The binder, an antibody Fv, covers a mixed surface on uroporphyrin-III C-methyltransferase: an extended loop that offers backbone hydrogen bonds, a neighboring helix with a hydrophobic patch, and charged residues around both.

Target sequence: MHSPISIGRVYEPSSPDDGLRVLVDRLWPRGLSKNEAAVDLWPKDITPSSELRKLYHSGSMSWDDFYKAYQRELNAADDALQAFEQTVSGRCLRLLTAAKNLERNHAVVLREVLLRRARG

Starting design: VH: QVQLVQSGAEVKKPGSSVKVSCKASGGTFRIFGISWVRQAPGQGLEWMGGIIPSEGTTNYAQKFQGRVTITADESTSTAYMELSSLRSEDTAVYYCARRIYFIYVREPRHLGFIIIWGQGTTVTVSS VL: QSALTQPASVSASPGQSITISCTGTSSDIGRYNGVSWYQQHPGKAPKLLIFDVIFRYSGVSHRFSGSKSGNTASLTISGLQAEDEADYYCASDININTQVFGTGTKVTVL

In silico complex, binder last:
Amino acid sequence: MHSPISIGRVYEPSSPDDGLRVLVDRLWPRGLSKNEAAVDLWPKDITPSSELRKLYHSGSMSWDDFYKAYQRELNAADDALQAFEQTVSGRCLRLLTAAKNLERNHAVVLREVLLRRARG
Amino acid sequence: QVQLVQSGAEVKKPGSSVKVSCKASGGTFRIFGISWVRQAPGQGLEWMGGIIPSEGTTNYAQKFQGRVTITADESTSTAYMELSSLRSEDTAVYYCARRIYFIYVREPRHLGFIIIWGQGTTVTVSS
Amino acid sequence: QSALTQPASVSASPGQSITISCTGTSSDIGRYNGVSWYQQHPGKAPKLLIFDVIFRYSGVSHRFSGSKSGNTASLTISGLQAEDEADYYCASDININTQVFGTGTKVTVL
Repeated sequence: MHSPISIGRVYEPSSPDDGLRVLVDRLWPRGLSKNEAAVDLWPKDITPSSELRKLYHSGSMSWDDFYKAYQRELNAADDALQAFEQTVSGRCLRLLTAAKNLERNHAVVLREVLLRRARG
Repeated sequence: QVQLVQSGAEVKKPGSSVKVSCKASGGTFRIFGISWVRQAPGQGLEWMGGIIPSEGTTNYAQKFQGRVTITADESTSTAYMELSSLRSEDTAVYYCARRIYFIYVREPRHLGFIIIWGQGTTVTVSS
Repeated sequence: QSALTQPASVSASPGQSITISCTGTSSDIGRYNGVSWYQQHPGKAPKLLIFDVIFRYSGVSHRFSGSKSGNTASLTISGLQAEDEADYYCASDININTQVFGTGTKVTVL
């Protein structure tokens, strides 16, 4: 793997080791100014759809169903993923989210898709 | 591979309206940005307007304001462009195009470019 | 809303290099806006070559390169080939949901 991809909460302080700081939420985090968040890139086109986000946050959808649904959205956005990969090529990434559960969120799904695409 | 497939060619009379559809095929459609661009015979590309369906926002070129309506239905993965009060100079090929949208936050600018074009829909306006 | 200015035509022999200019104002190209370039063969839809000034889209030949200085963006085609004969358009993103296209340049391979 040429460039590591880490995941963090957007509310946590930045570190020089983060590399490129990429917000992967559809909505800007509440209570943070753009200066405070230290976000470099906000690729809204590869974030979960508003419909999918609402279903998961409401509890209407299991983690497993969300995981599969977001993967399908990303597969249908291969063009956006290619452009994103070229934009960030050669850089370490930190995917940022307001989500509190860092083990079960959309950034985890996106990281796995990005790593899988890099191997193939 | 995602493709944009547009509705077929149309022949219209002056004063009428045309509605062109644009459907994503080859997977689940995420309509983050769709632009409509036209090209009159022998002319260049002309941006007409665009829509960001997840935000419910549209924007139209001043030239077409009041005559163009752009909509999208995420459930059917289809975008629409309707142009009313047609004139002979509206004869053109009409393209839908999937737009990529990223924001460089530290350099507060938007990056939007067309990554996939539909095949085009020829609209001919004649009496 | 003024189109970005491109030369109407450019021609060169196979193997030569050409550069297509795309000139705007401080409120579009000069505003650090992204610039994209599109190639259109006759009767076909355009296709993306370059985005955000310098990035080649996947599958685009390294013979294509982009740059920007001041209010002018440029597309360079090195090692010109017969299949490069086409129309070329620049575009600048004004804001999230607004684009402006260039006037277009016809490239002829002699």

Nothing here is measured in a lab: the structures are predicted, and each effect is judged by how a model rates the interface. Heavy- and light-chain residues carry the prefixes H: and L:, and target residues have none. Numbering runs sequentially along each chain, not by an antibody scheme. Each step is compared with the parent, the best design so far.

## Step 1: H:I116W and L:Y57I

H:I116 in CDR-H3 grazes D79, while L:Y57 in CDR-L2 brushes D79, Q82 and Q86 on the helix. With tryptophan and isoleucine in their places, the design ranks lower and is set aside. H:W116 packs against D79, but L:I57 only grazes Q86, and L:S58 loses its hydrogen bond to Q82. The light chain's losses may outweigh the added packing.

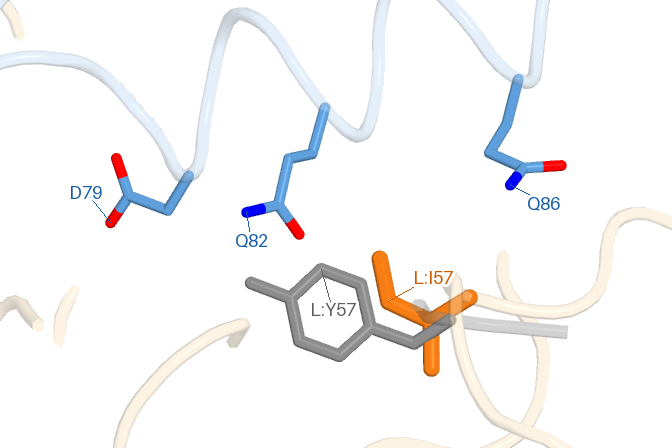
L:Y57I beside D79, Q82 and Q86, with the old side chain gray, the new one orange and target residues blue. Dashes in these pictures mark polar contacts in a single prediction; the description keeps to bonds found in a majority of the models.

## Step 2: H:R99V, H:I103E and L:D93N

In CDR-H3, H:R99 just reaches D45, and H:I103 lies against W42, sharing a backbone hydrogen bond with it. L:D93 in CDR-L3 has no regular target partner. The substitutions are predicted to stabilize the complex, and all three carry forward. H:E103 keeps both interactions with W42 and adds a salt bridge to K34. Glutamate can pack with its carbon stem while its tip pairs with a lysine, a plausible source of the gain, though it is not tested alone.

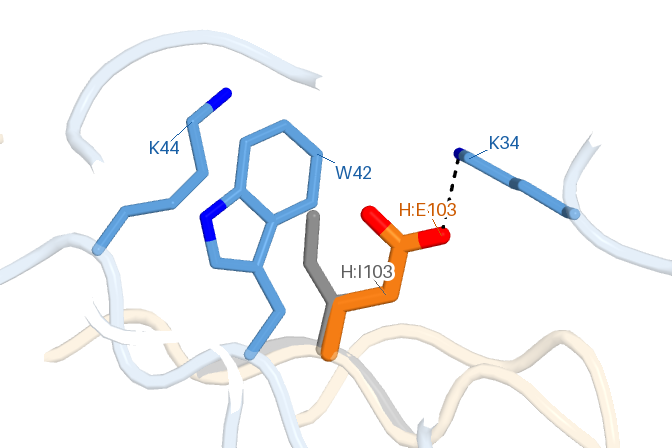
H:I103E with K34, W42 and K44.

## Step 3: H:I31K and H:Y101K

Lysines replace H:I31 in CDR-H1, which makes no lasting contact, and H:Y101 in CDR-H3, which skims P43, K44 and D45. The variant ranks far lower, so the parent stays. No reliable binding pose emerges, leaving no contacts to explain the drop.

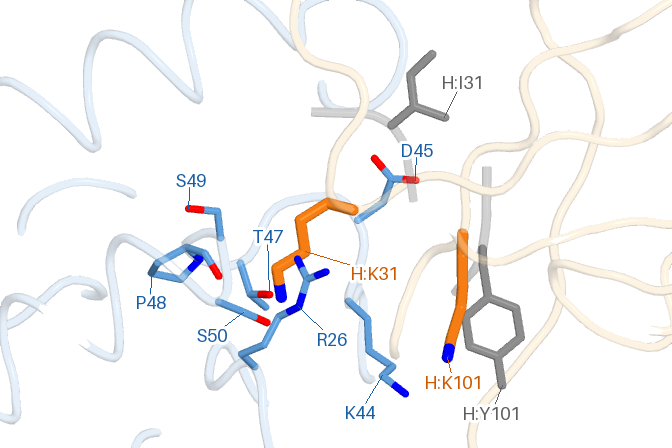
H:I31K and H:Y101K overlaid on the parent's pose, near R26, K44 and D45.

## Step 4: H:T28I and L:F55K

H:T28 in CDR-H1 lightly touches R72 and A76, and L:F55 in CDR-L2 rests on Q86 and T87. The variant is predicted to bind more tightly and becomes the parent. H:I28 has no steady partner, and L:K55 packs against T87 alone. Lysine may suit this polar edge better than an aromatic ring, but the contacts do not explain the gain.

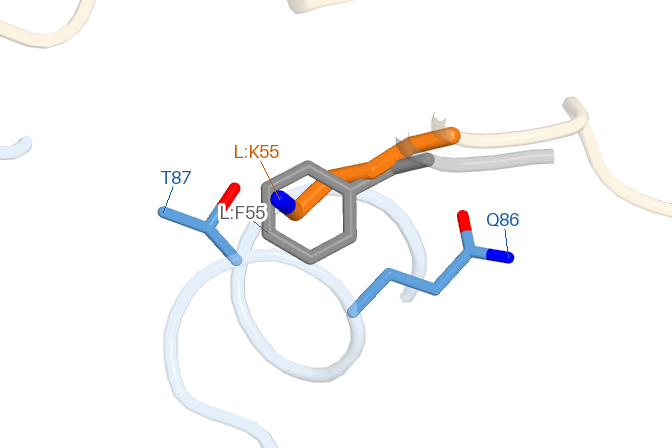
L:F55K beside Q86 and T87.

## Step 5: H:E103N, L:F51Y and L:S58M

H:E103 engages K34 and W42, the framework residue L:F51 leans on Q86, and L:S58 in CDR-L2 grazes Q82. Together these substitutions are predicted to destabilize the complex greatly, and none is kept. The variant cannot be placed on the target with confidence. Neutral asparagine cannot form the K34 salt bridge, which may contribute, although either light-chain change could also be responsible.

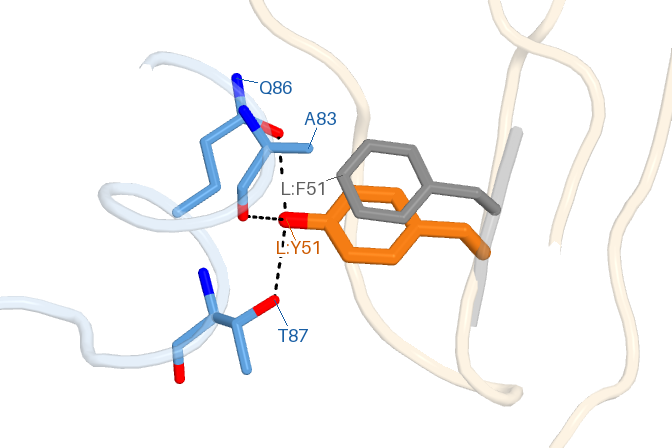
L:F51Y with A83, Q86 and T87.

## Step 6: H:S54E, L:Y57P and L:Q99H

H:S54 in CDR-H2 scarcely reaches R26 and S50, L:Y57 brushes D79 and Q86, and L:Q99 in CDR-L3 has no consistent contact. This design ranks higher and takes over as parent. H:E54 forms a salt bridge with R26 and both packs against and hydrogen-bonds to S50, while H:Y101 settles onto K44. Neither new light-chain residue holds a contact, so glutamate's added reach and negative charge are the likeliest explanation.

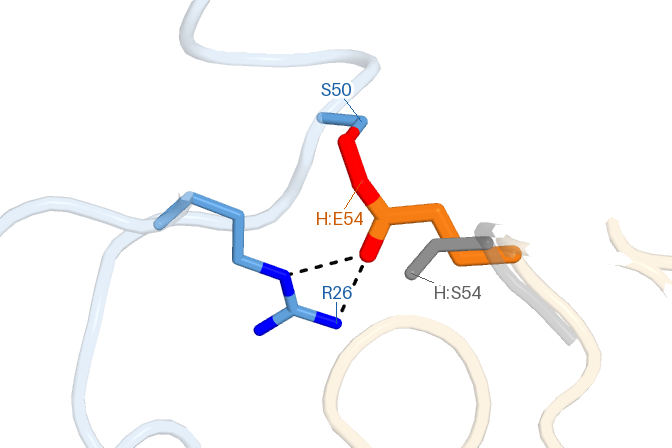
H:S54E with R26 and S50.

## Step 7: H:F32L and H:Y101K

Two aromatic rings are replaced: H:F32 in CDR-H1, which lies against D45, and H:Y101, which lies against K44. Binding is predicted to be weaker, and the parent stands. H:L32 loses hold of the target, H:K101 makes a backbone hydrogen bond to D45, and H:I100 stops packing there. Broad rings may cover this stretch of loop better than their replacements.

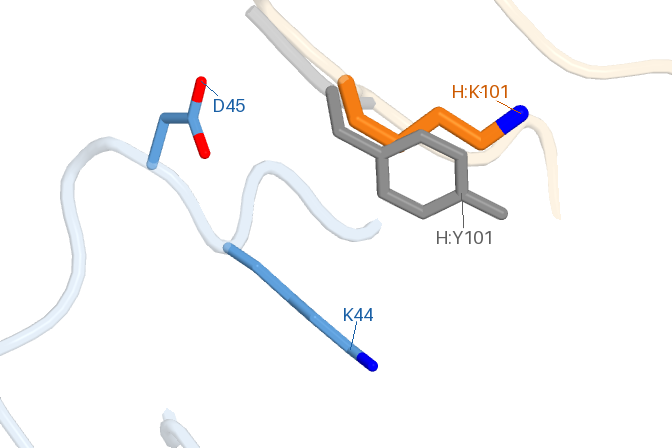
H:Y101K beside K44 and D45.

## Step 8: H:P53L, H:Y101K and L:I96E

H:P53 in CDR-H2 and L:I96 in CDR-L3 have no stable contacts, whereas H:Y101 rests on K44. The combination ranks lower and is dropped. L:E96 gains a salt bridge to K44, but H:K101 puts a positive charge near that same lysine. Repulsion and the loss of ring packing may outweigh the new pairing.

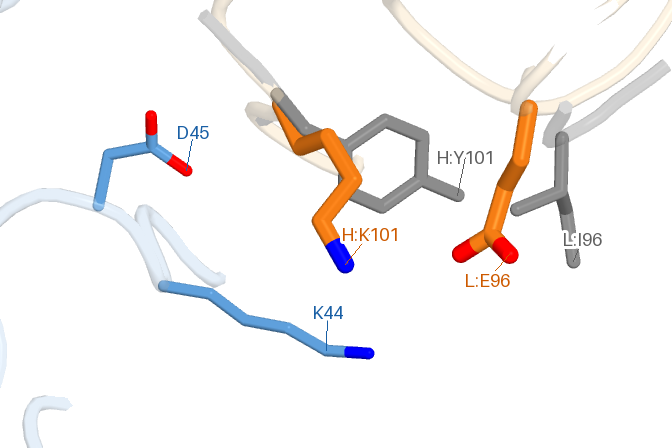
H:Y101K and L:I96E with K44 and D45.

## Step 9: H:F32H and H:E54S

Histidine replaces the phenylalanine lying on D45, and H:E54, partner to R26 and S50, returns to serine. The pair is predicted to destabilize the complex and is not retained. H:H32 still packs against D45, but H:S54 only grazes R26, without the salt bridge or the S50 contacts. This supports the reading of step 6, though histidine may share the blame.

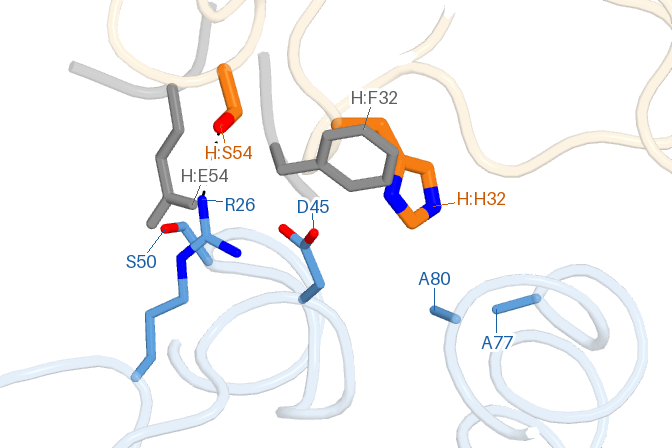
H:E54S and H:F32H with R26, D45 and S50.

## Step 10: H:F102Y, H:I115V and L:S58N

In CDR-H3, H:F102 nestles among P43, A83 and F84, and H:I115 packs against D79. L:S58 skims Q82 and Q86. Predicted binding is much weaker, so the parent remains. H:Y102 hydrogen-bonds to the backbone of A80 and F84, L:N58 bonds to Q82 and Q86, and the shorter H:V115 hardly reaches D79. Extra hydrogen bonds need not help: a hydroxyl entering a hydrophobic site gives up its bonds to water, a cost that may go unrepaid here.

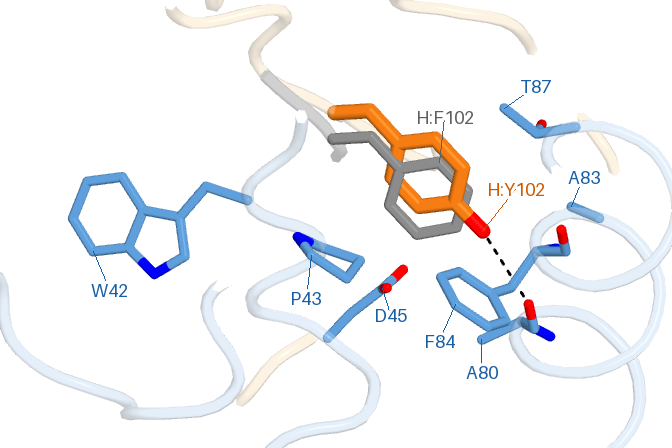
H:F102Y among P43, A80, A83 and F84.

## Step 11: H:P53L and L:I96E

Two substitutions from step 8 return without H:Y101K, both at positions lacking steady contacts. The design ranks lower and is discarded, so the lysine is not needed for a decline. Neither new residue engages the target, yet H:E54 loses its salt bridge to R26. Proline restricts the backbone, and H:P53 may help aim its neighbor.

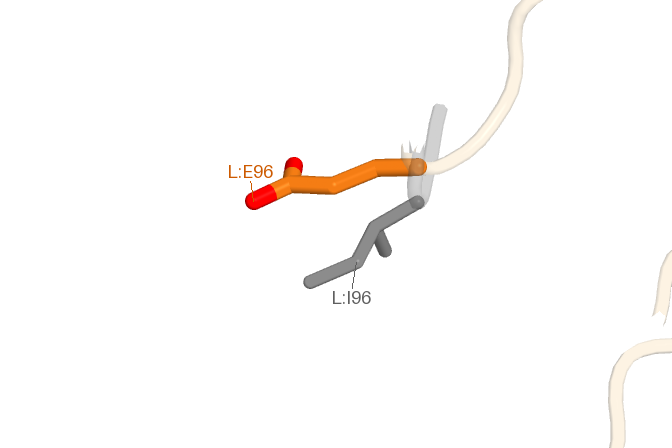
L:I96E, with no target residue close enough to draw.

## Step 12: H:R98Y, H:V105W and H:R106I

All three sit in CDR-H3. H:R98 forms salt bridges with D45 and D79, H:R106 forms one with D40, and H:V105 fits among W28, K34, V39 and D40. A large destabilization is predicted, and the parent is unchanged. The pose is too uncertain to interpret, but removing both arginines from their acidic partners is a plausible cause, as is tryptophan's bulk.

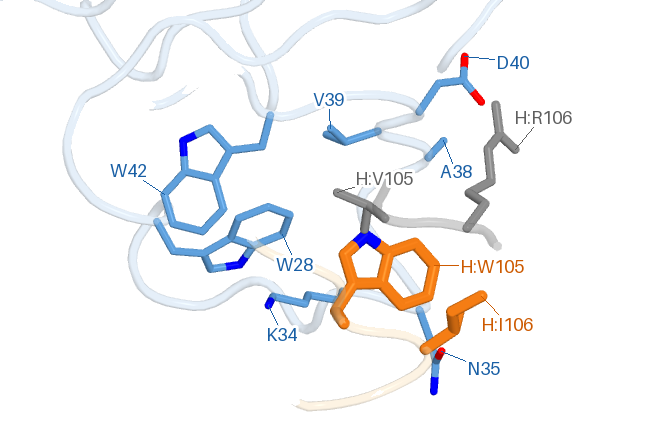
H:V105W and H:R106I overlaid on the parent's pose, near W28, K34, A38 and D40.

## Step 13: H:G26M, H:I31Q and H:R106V

H:G26 and H:I31 in CDR-H1 have no regular partners, while H:R106 packs along A38 and D40 and pairs with the latter's charge. The variant ranks far below the parent and goes no further. H:Q31 gains contacts with R26, S49 and the T47 backbone, but H:V106 merely brushes V39 and D40. Losing the D40 salt bridge probably matters, although replacing a flexible glycine could also strain CDR-H1.

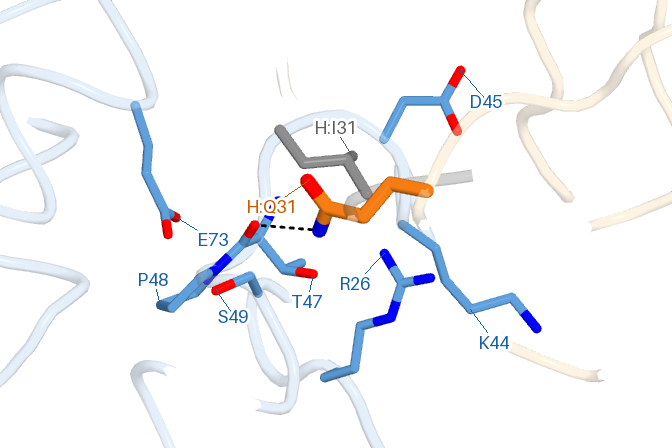
H:I31Q with R26, T47 and S49.

## Step 14: H:I31R, H:F32L and H:F102Y

H:I31 has no steady contact, H:F32 covers D45, and H:F102 occupies the hydrophobic patch. This variant is predicted to bind far more weakly and is rejected. H:R31 gains backbone hydrogen bonds and a salt bridge to E73, but approaches the positive R26. H:L32 again loses D45, and H:Y102 again bonds to the helix backbone. Both designs carrying H:F102Y fall sharply, which casts suspicion on the hydroxyl without isolating it.

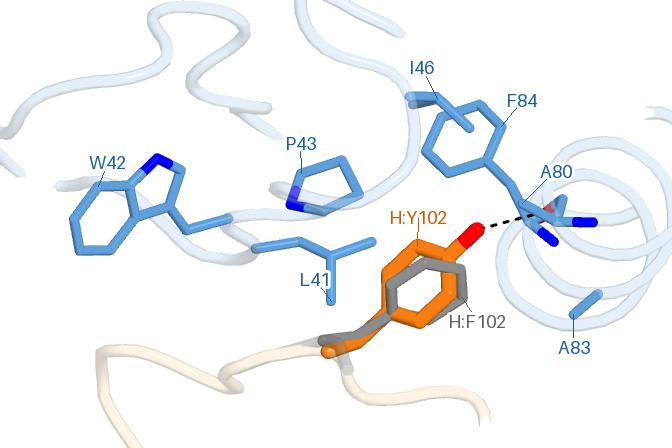
H:F102Y with P43, A80, A83 and F84.

## Step 15: H:I31K and H:Y101K

The pair from step 3 recurs on the current parent, where H:I31 lacks a partner and H:Y101 lies on K44. It ranks lower and is not adopted. This time the pose is readable: H:K31 pairs with E73 and bonds to the backbone of D45 and T47, but sits close to R26. H:K101 trades K44 packing for a backbone bond to D45. Placing lysines near existing positive charges may cost more than these bonds return.

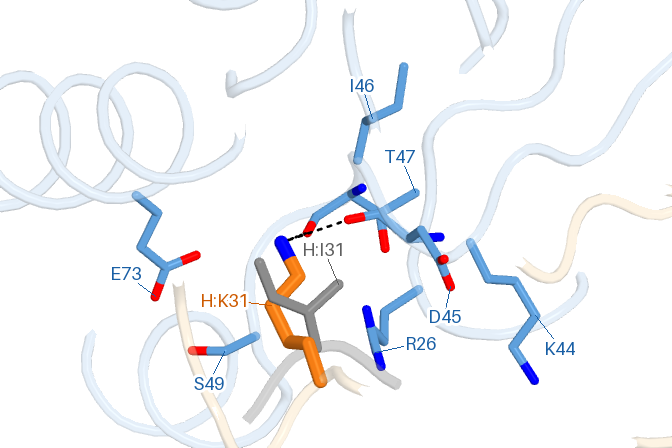
H:I31K with R26, D45, T47 and E73.

## Step 16: H:E55D and H:V99T

These conservative substitutions affect H:E55 in CDR-H2, which has no lasting contact in this parent, and H:V99, which grazes D45. They are predicted to destabilize the complex and are left behind. Contacts at both positions stay the same. H:I100 and H:Y101 lose packing on D45 and K44, but this also happens in several unrelated variants, so the cause is unclear.

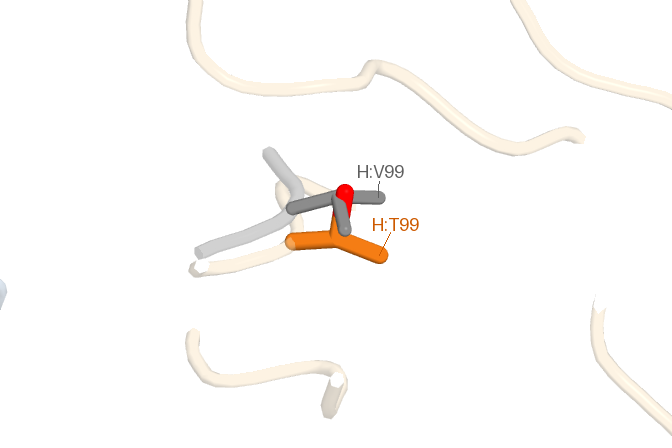
H:V99T, with no target residue near enough to show.

## Step 17: H:V105W and L:K55I

H:V105 sits among W28, K34, V39 and D40, and L:K55 rests on T87. With tryptophan and isoleucine there, the design ranks far lower, and the parent is kept. H:W105 preserves valine's contacts and adds W42, while L:I55 shifts to Q86 and H:Y104 loses T87. Both variants with H:V105W fare very poorly, suggesting that the large ring displaces nearby parts of the loop, though it is never tested alone.

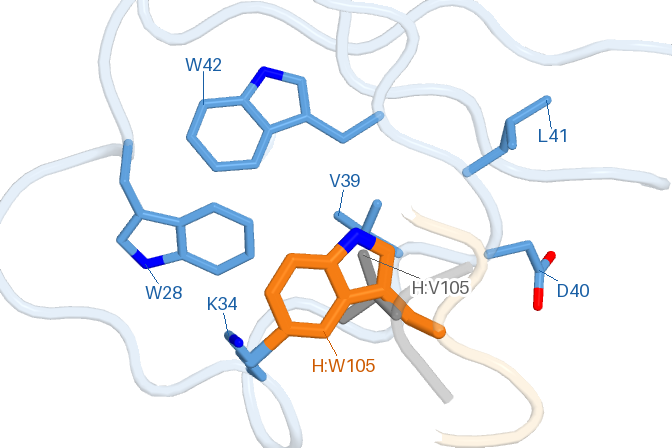
H:V105W among W28, K34, V39, D40 and W42.

## The resulting design

The best design overall is the parent formed in step 6, which ranks far higher than the start and has a confidently predicted interface. It carries H:T28I, H:S54E, H:R99V, H:I103E, L:F55K, L:Y57P, L:D93N and L:Q99H.

Final design: VH: QVQLVQSGAEVKKPGSSVKVSCKASGGIFRIFGISWVRQAPGQGLEWMGGIIPEEGTTNYAQKFQGRVTITADESTSTAYMELSSLRSEDTAVYYCARVIYFEYVREPRHLGFIIIWGQGTTVTVSS VL: QSALTQPASVSASPGQSITISCTGTSSDIGRYNGVSWYQQHPGKAPKLLIFDVIKRPSGVSHRFSGSKSGNTASLTISGLQAEDEADYYCASNININTHVFGTGTKVTVL

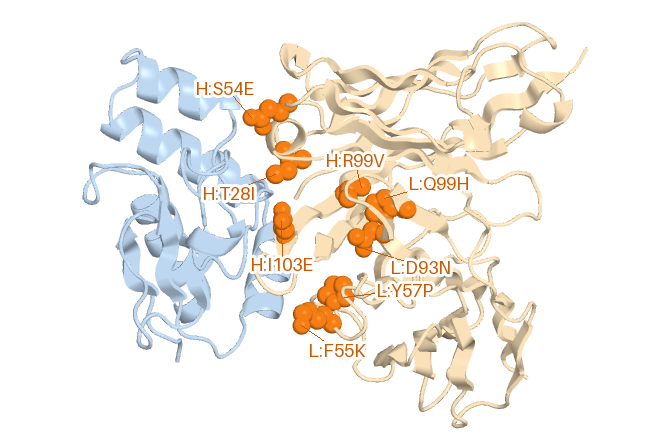
The whole final complex, with the target pale blue, the binder pale orange and side chains that differ from the start as orange spheres.

The predictions favor a binder whose CDR-H3 carries the interface, pairing its backbone with W42 and D40 through H:E103 and H:V105. They favor phenylalanine at H:102 against P43, A83 and F84, a compact hydrophobic residue at H:105, and aromatic rings at H:32 and H:101 over D45 and K44. H:Y104, never varied, lies on L41 and T87, while L:F51 and L:K55 cover the adjoining helix surface.

Around this core, the higher-ranking designs match charges: glutamates at H:54 and H:103 face R26 and K34, and arginines at H:98 and H:106 face D45, D79 and D40. The predictions disfavor removing those pairs, adding positive charge at H:31 or H:101, putting a hydroxyl at H:102 or a large ring at H:105, and perhaps replacing H:P53. Because the substitutions come in groups, each preference is an inference, and new contacts alone are a poor guide to predicted binding.